Side-chain edits in a minibinder against a Chloroflexota NUDIX hydrolase

The target is a NUDIX hydrolase from Chloroflexota.

Target sequence: MSKRARREVWAAGGVVYRRVDGRIEVVLVARTDEGLWALPKGKPHAGESVEETALREVAEETGLDVAIDTMNGEARRIGSISYRYGGSPDGIPRVRKEVHHFLMHALGGDIAHHDAEHDLVGWYDIHEAAKRMTYSNERSIVERAGALIADGVAAP

Starting minibinder sequence: MTPIEKAMAKMKELVDQYAATDSEEEQARLFEQIVKVVDPVPDSEFYDAANKYIAEVMAKKAAQ

Predicted complex (target, then binder):
């Protein structure tokens, strides 16, 4: 790879939510020995769409059967987070990364069946989840998800 | 150390090694390791600090 080559990478995942007694809970994944609480996400396999990647990675990491919420036949995307680094002329190649997050709900499965990437998967009150999360940009995604969930009932 | 602090320390170590070699093969290997360390960190302040450090190190190398 030349020093001026550009690397473009992406990942996809989501916020899986449920309603419990009028409260919203969301799923976090954790590596508790590292103090890491995060959203489930991962890199695509060859040929996967963004939605396919999000569904597969969330299902694998959480143990849940999930579906992306829809509005007007379109997947409910919470948003994406973009990152850039490198790219100086004789320096490290430029890297551009985008992480796409979708709003999801569970159809079944069991969080006890999560994969080994994380040692803990759990349902958390959405406000407590935001406080517990390690990364500021993922916290922002959870806050946006909360707003979408609150607005999503207003119009069929 | 927090996960962000650990990632920052490792990123800096790898960037220093990248700057210290002129071997294209070694630079390619180090680049993959830098991506692995930086890629999982979805934090804007981390990327800002990482870019600043990378720019400083590479500018210093170019001035030599």
């Amino acid at each position: 790879m030349s020093k001026r080559a550009r690397r473009e990478v992406w990942a996809a995942g989501g916020v899986v939510y449920r309603r419990v007694d009028g409260r919203i809970e969301v799923v976090l994944v954790a590596r508790t020995d590292e103090g890491l609480w995060a959203l489930p996400k991962g890199k695509p396999h060859a040929g996967e769409s963004v939605e396919e990647t999000a569904l597969r990675e969330v299902a694998e990491e959480t143990g849940l059967d999930v579906a992306i919420d829809t509005m007007n036949g379109e997947a409910r995307r919470i948003g994406s987070i973009s990152y850039r680094y490198g790219g100086s002329p004789d320096g490290i190649p430029r890297v551009r990364k985008e992480v796409h997050h979708f709003l999801m709900h569970a159809l079944g499965g069991d969080i006890a069946h999560h994969d080994a990437e994380h040692d803990l998967v759990g349902w958390y009150d959405i406000h407590e989840a935001a406080k517990r999360m390690t990364y500021s940009n993922e916290r922002s995604i959870v806050e946006r998800a909360g707003a979408l969930i609150a607005d999503g009932v207003a119009a069929p | 150390m927090t996960p962000i602090e650990k990632a920052m320390a490792k990123m800096k170590e790898l960037v220093d090694q990248y700057a210290a070699t002129d071997s294209e093969e070694e630079q390619a290997r180090l680049f993959e390791q830098i991506v692995k360390v930086v890629d999982p960190v979805p934090d804007s302040e981390f990327y800002d600090a990482a870019n600043k450090y990378i720019a400083e190190v590479m500018a210093k190398k170019a001035a030599q």

All structures and outcomes described here are computed rather than measured, and may not reflect real binding.

The first variant carries P3L, in helix 1 of the binder, and the edit is predicted to be inconsequential. Proline rests against target T134, whereas leucine lies against target E34 and L36. One patch of contact appears to be traded for another of similar worth, and the starting design remains the best design so far.

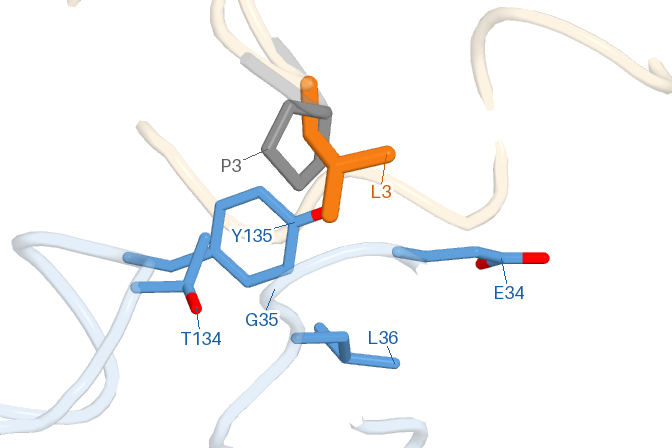
P3L beside target E34, G35, L36, T134 and Y135, with the old side chain in gray, the new one in orange and target residues in blue. These views use one predicted model apiece and draw its polar contacts as dashes; the discussion ignores those that don't recur across predictions.

With E32R in helix 2, the complex is expected to form less readily. The glutamate makes a salt bridge with target R7, while the arginine finds no lasting partner. Reversing the charge removes an attraction and brings like charges near each other, which probably accounts for the loss. The binder keeps E32.

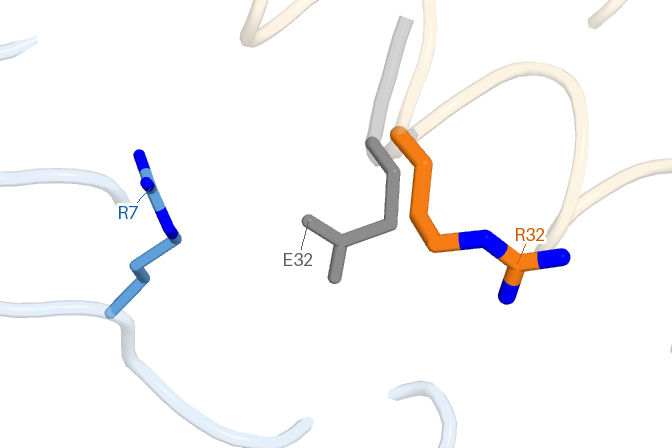
The E32R edit with target R7.

The I54M variant, altered in helix 3, looks like an improvement in the prediction. Isoleucine packs against target I92, and methionine keeps that contact while also reaching target Y85. Its longer, unbranched side chain seems better able to span these hydrophobic neighbours. I54M is carried forward into the best design so far.

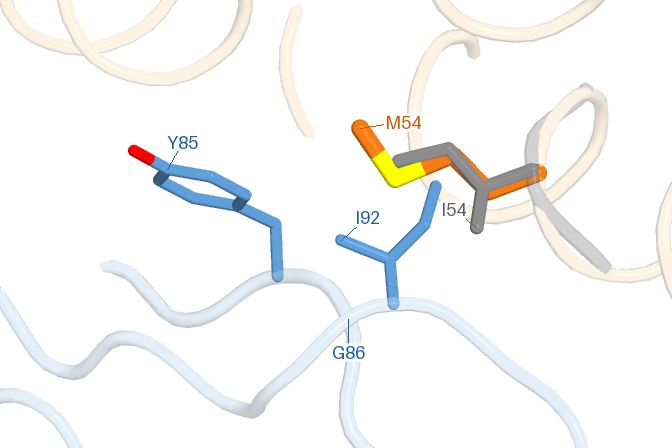
The I54M edit with target Y85, G86 and I92.

For V35M, in helix 2, the computed verdict is neutral. Valine only grazes target R7, Y85 and V95, whereas methionine settles against R7 and V95. Elsewhere, the backbone of binder S44 gains a hydrogen bond to target N137, as binder P42 loses its bond to the N137 backbone. The closer packing brings no evident net benefit, and V35 stays.

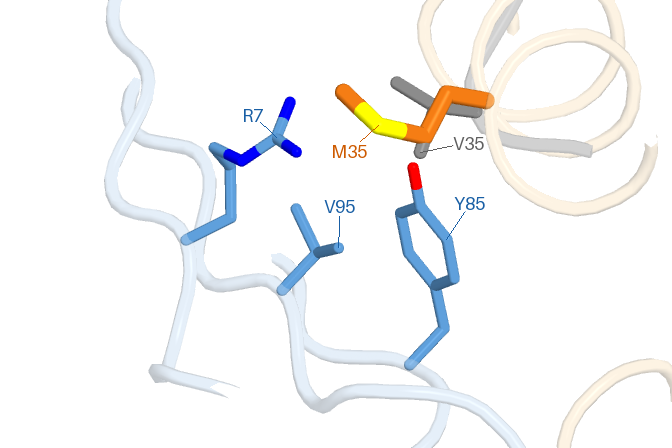
The V35M edit with target R7, Y85 and V95.

After D48K in helix 3, the modelled complex forms about as readily as that of the best design so far. Neither aspartate nor lysine holds a steady contact with the target, which may be why this charge reversal is tolerated. Binder Y18 picks up packing against target G91, and the main-chain bond between binder P42 and target N137 is lost. The edit is not retained.

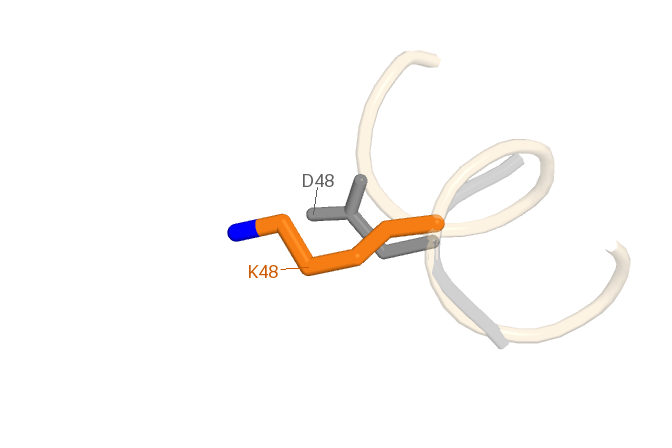
The D48K edit, with no target residue near enough to be drawn.

The I34W variant, changed in helix 2, is predicted to be a large step backward. Isoleucine sits at the fringe of target Y85 and I92, and with tryptophan the binder can no longer be placed on the target with confidence. There are therefore no new contacts to interpret. The bulky indole may crowd the interface or disturb the packing between the binder's own helices. I34 is kept.

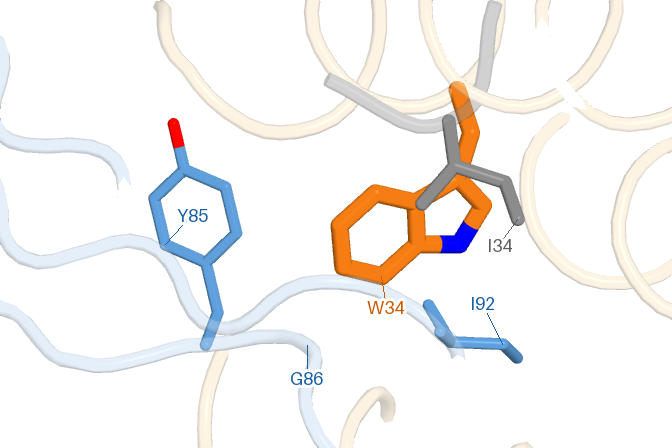
The I34W edit with target Y85, G86 and I92.

D43F, in the loop between helices 2 and 3, is computed to be detrimental. Aspartate hydrogen-bonds to both the side chain and the backbone of target S136, while phenylalanine merely brushes target Y83 and N137. Binder P3 and V41 also lose their packing on target T134 and Y135, respectively, and binder P42 loses its main-chain bond to N137. The large ring appears to unsettle this whole region, and the edit is discarded.

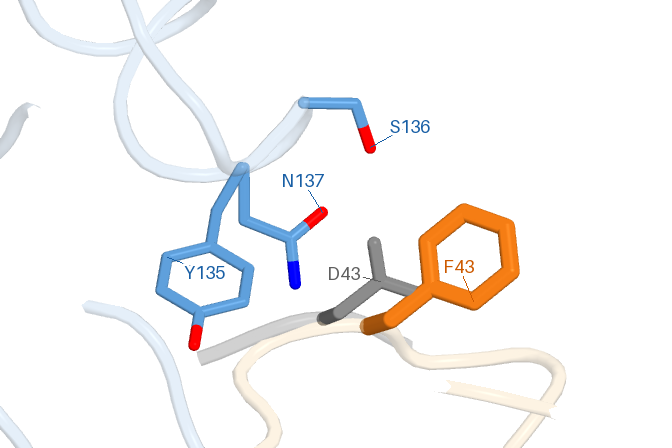
The D43F edit with target Y135, S136 and N137.

On introducing V38E in helix 2, the complex is predicted to form less readily. Valine lies against the ring of target Y85, but glutamate makes no persistent contact. Packing is also lost between binder P3 and target T134, binder I4 and target Y135, and binder D39 and target K97. A carboxylate is costly to bury against an aromatic surface, and the binder may shift to avoid doing so. V38 remains.

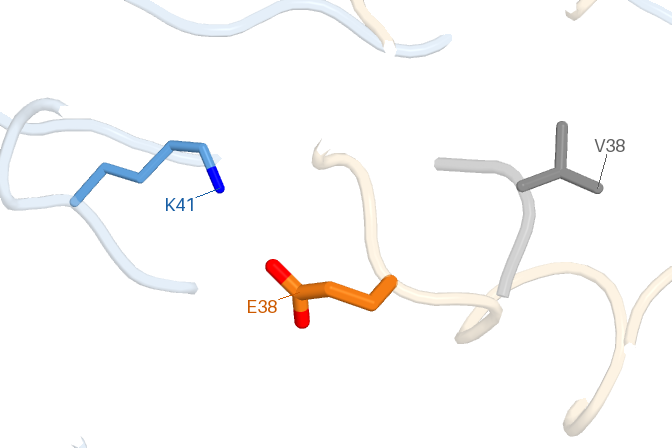
The V38E edit with target K41, the old binder laid onto the new pose.

The I4V variant, in helix 1, looks much like the best design so far in the prediction. Both side chains pack against target Y135, so the extra carbon of isoleucine seems dispensable. The main-chain bond from binder P42 to target N137 and a hydrogen bond from binder D43 to target S136 disappear without an evident penalty. The edit is not adopted.

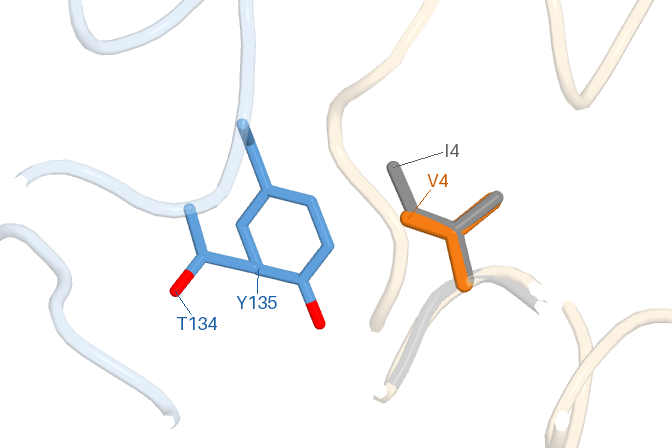
The I4V edit with target T134 and Y135.

For P42G, in the loop before helix 3, the predicted effect is strongly beneficial. Proline packs against target Y135 and E138 and hydrogen-bonds through its backbone to target N137. Glycine retains only the bond between the two main chains at N137, so the contacts alone do not explain the gain. One possibility is that glycine, which can adopt backbone angles closed to proline, lets the loop meet the target with less strain. P42G joins I54M in the best design so far.

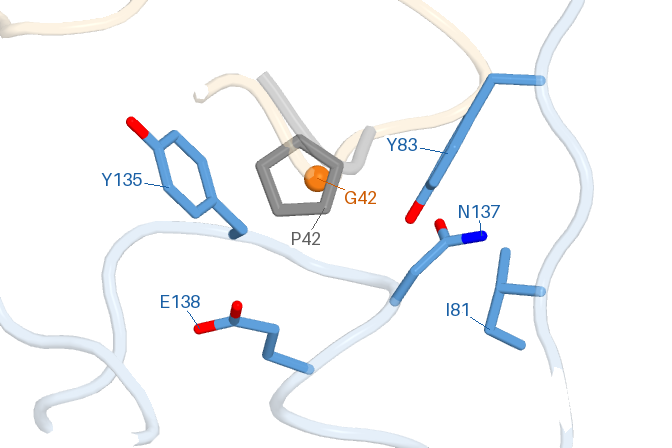
The P42G edit with target I81, Y83, Y135, N137 and E138.

With A49S in helix 3, the complex is expected to form about as readily as before. Neither alanine nor serine engages the target in any sustained way, so the added hydroxyl presumably has nothing to offer the interface. The binder keeps A49.

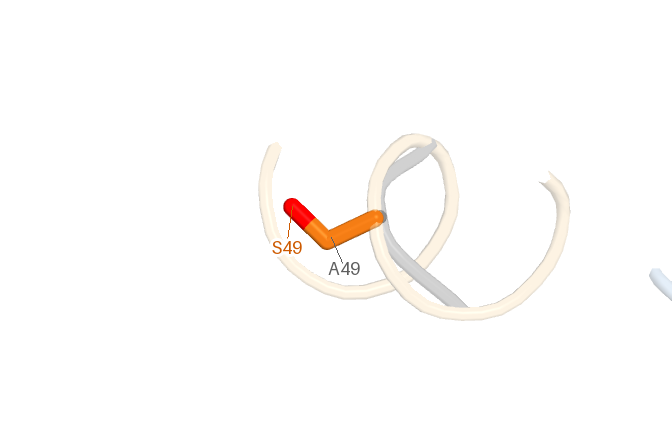
The A49S edit, with no target residue close enough to be shown.

The V15M variant, altered in helix 1, emerges as a predicted step forward. Valine packs against target I92, whereas methionine hardly meets it. The gains lie elsewhere, as binder I34 now packs against I92 and binder M58 against target D90. This suggests an indirect effect, in which methionine adjusts how the helices sit around this target loop. V15M is carried forward alongside I54M and P42G.

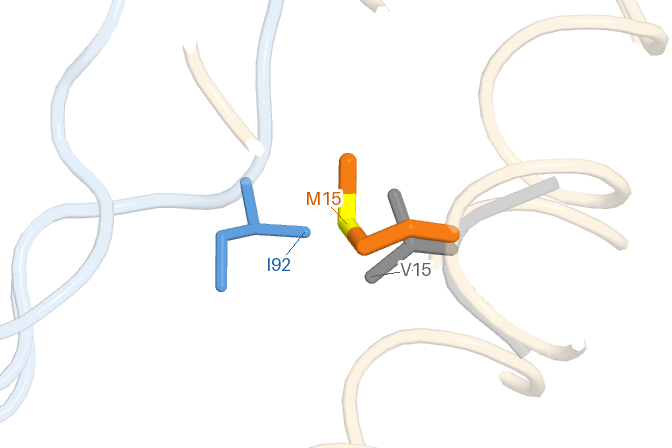
The V15M edit with target I92.

I34M, in helix 2, is computed to be severely detrimental. Methionine packs against target I92, as isoleucine does, and new contacts even appear, from binder I4 to target T134, binder M11 to target Y85 and the backbone of binder V38 to target K97. These contacts do not account for the loss. Taken with I34W, the result suggests that the site needs the compact, branched shape of isoleucine, which is retained.

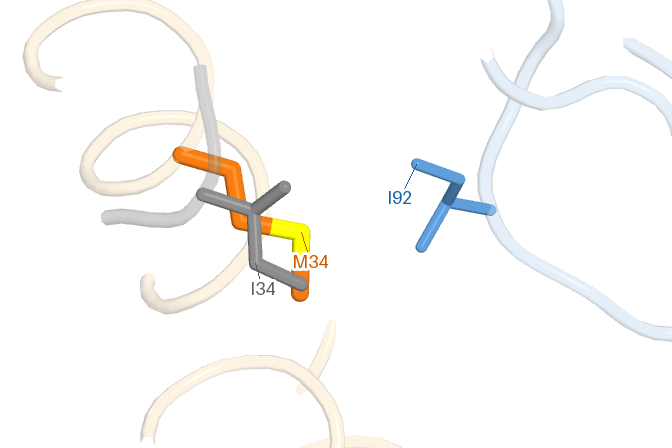
The I34M edit with target I92.

Following the loop edit D43A, the modelled complex forms about as readily as that of the best design so far. Alanine gives up the hydrogen bond to target S136 and only skims target Y83, Y135, S136 and N137. Binder E45, however, now bonds to S136 and may compensate. The earlier cost of D43F may thus owe more to bulk than to the missing carboxylate, although that variant still had proline at position 42. D43 stays.

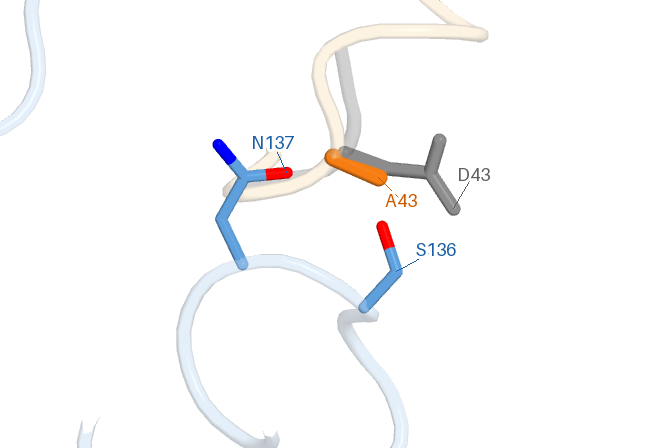
The D43A edit with target S136 and N137.

The I4L variant, in helix 1, appears neither better nor worse in the prediction. Leucine keeps the packing against target Y135, while binder D43 gains contact with that ring and the backbone of binder S44 bonds to target N137. As with I4V, an aliphatic side chain of moderate size seems sufficient here. The edit is not carried forward.

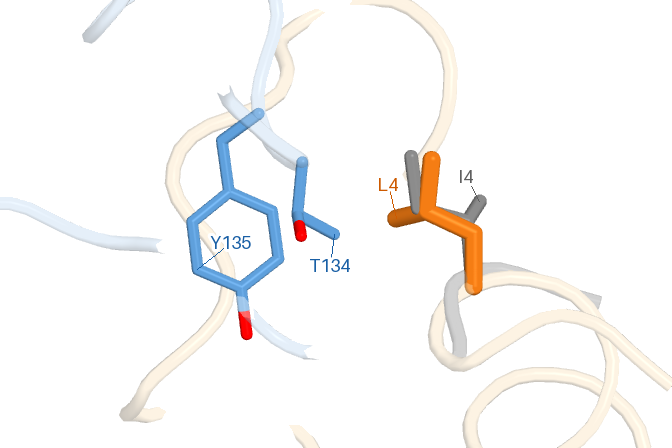
The I4L edit with target T134 and Y135.

With V35E in helix 2, the complex is predicted to form less readily. Where valine lightly touches target R7, Y85 and V95, glutamate forms a salt bridge with R7, but binder E32 loses its own bridge to that arginine. Binder I4 gains packing on target T134, and the backbones of binder V38 and P40 bond to target K97 and K41, respectively. The salt bridge is only relocated, plausibly at the price of putting a charge by a hydrophobic patch that tolerates valine or methionine. V35 is kept.

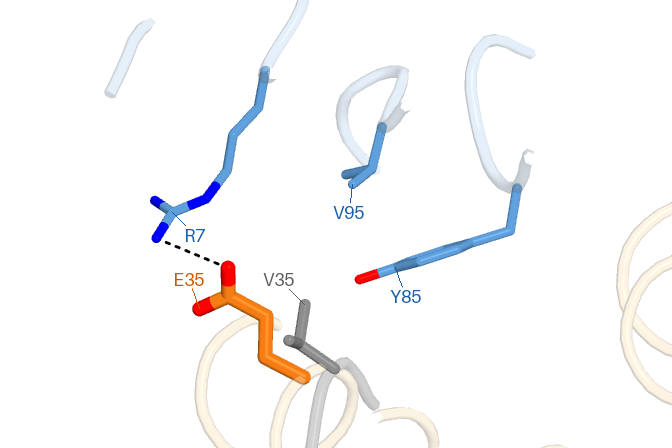
The V35E edit with target R7, Y85 and V95.

The best design overall combines V15M, P42G and I54M. It is predicted to be far better than the starting design, and its interface is modelled with confidence.

Final sequence: MTPIEKAMAKMKELMDQYAATDSEEEQARLFEQIVKVVDPVGDSEFYDAANKYMAEVMAKKAAQ

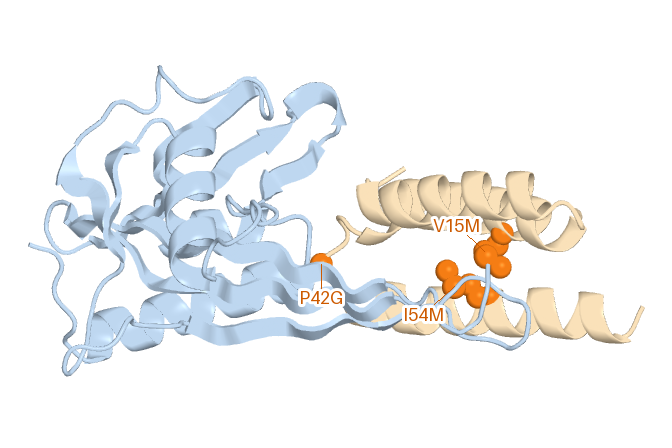
The whole final complex, with the target in pale blue, the binder in pale orange and the side chains changed by V15M, P42G and I54M as orange spheres.

Against this target, the predictions favor a hydrophobic binder face fitted to target Y83, Y85 and the loop around I92. Binder Y18, F31, I34 and M54 gather around I92, and M58 lies against target D90 and G91. Binder V38, Y47 and N51 cover Y85, with N51 also bonding to the backbone of target R84 and G86. Methionine is preferred to the starting residue at binder positions 54 and 15, at the latter apparently indirectly. Position 34 favors isoleucine, and both methionine and tryptophan fare far worse there.

Around this face, the predictions favor an acidic residue at binder position 32, opposite target R7, and the final model also pairs binder D39 with target K43. In the binder loop that meets target Y135, S136 and N137, glycine is much preferred to proline at position 42, while position 43 accepts a small side chain, either aspartate or alanine. Binder position 4 can cover Y135 with isoleucine, valine or leucine, and positions 3, 48 and 49 are indifferent to the edits tried. The changes to avoid, on these predictions, are a positive charge at position 32, glutamate at positions 35 or 38, and a bulky aromatic ring at positions 34 or 43.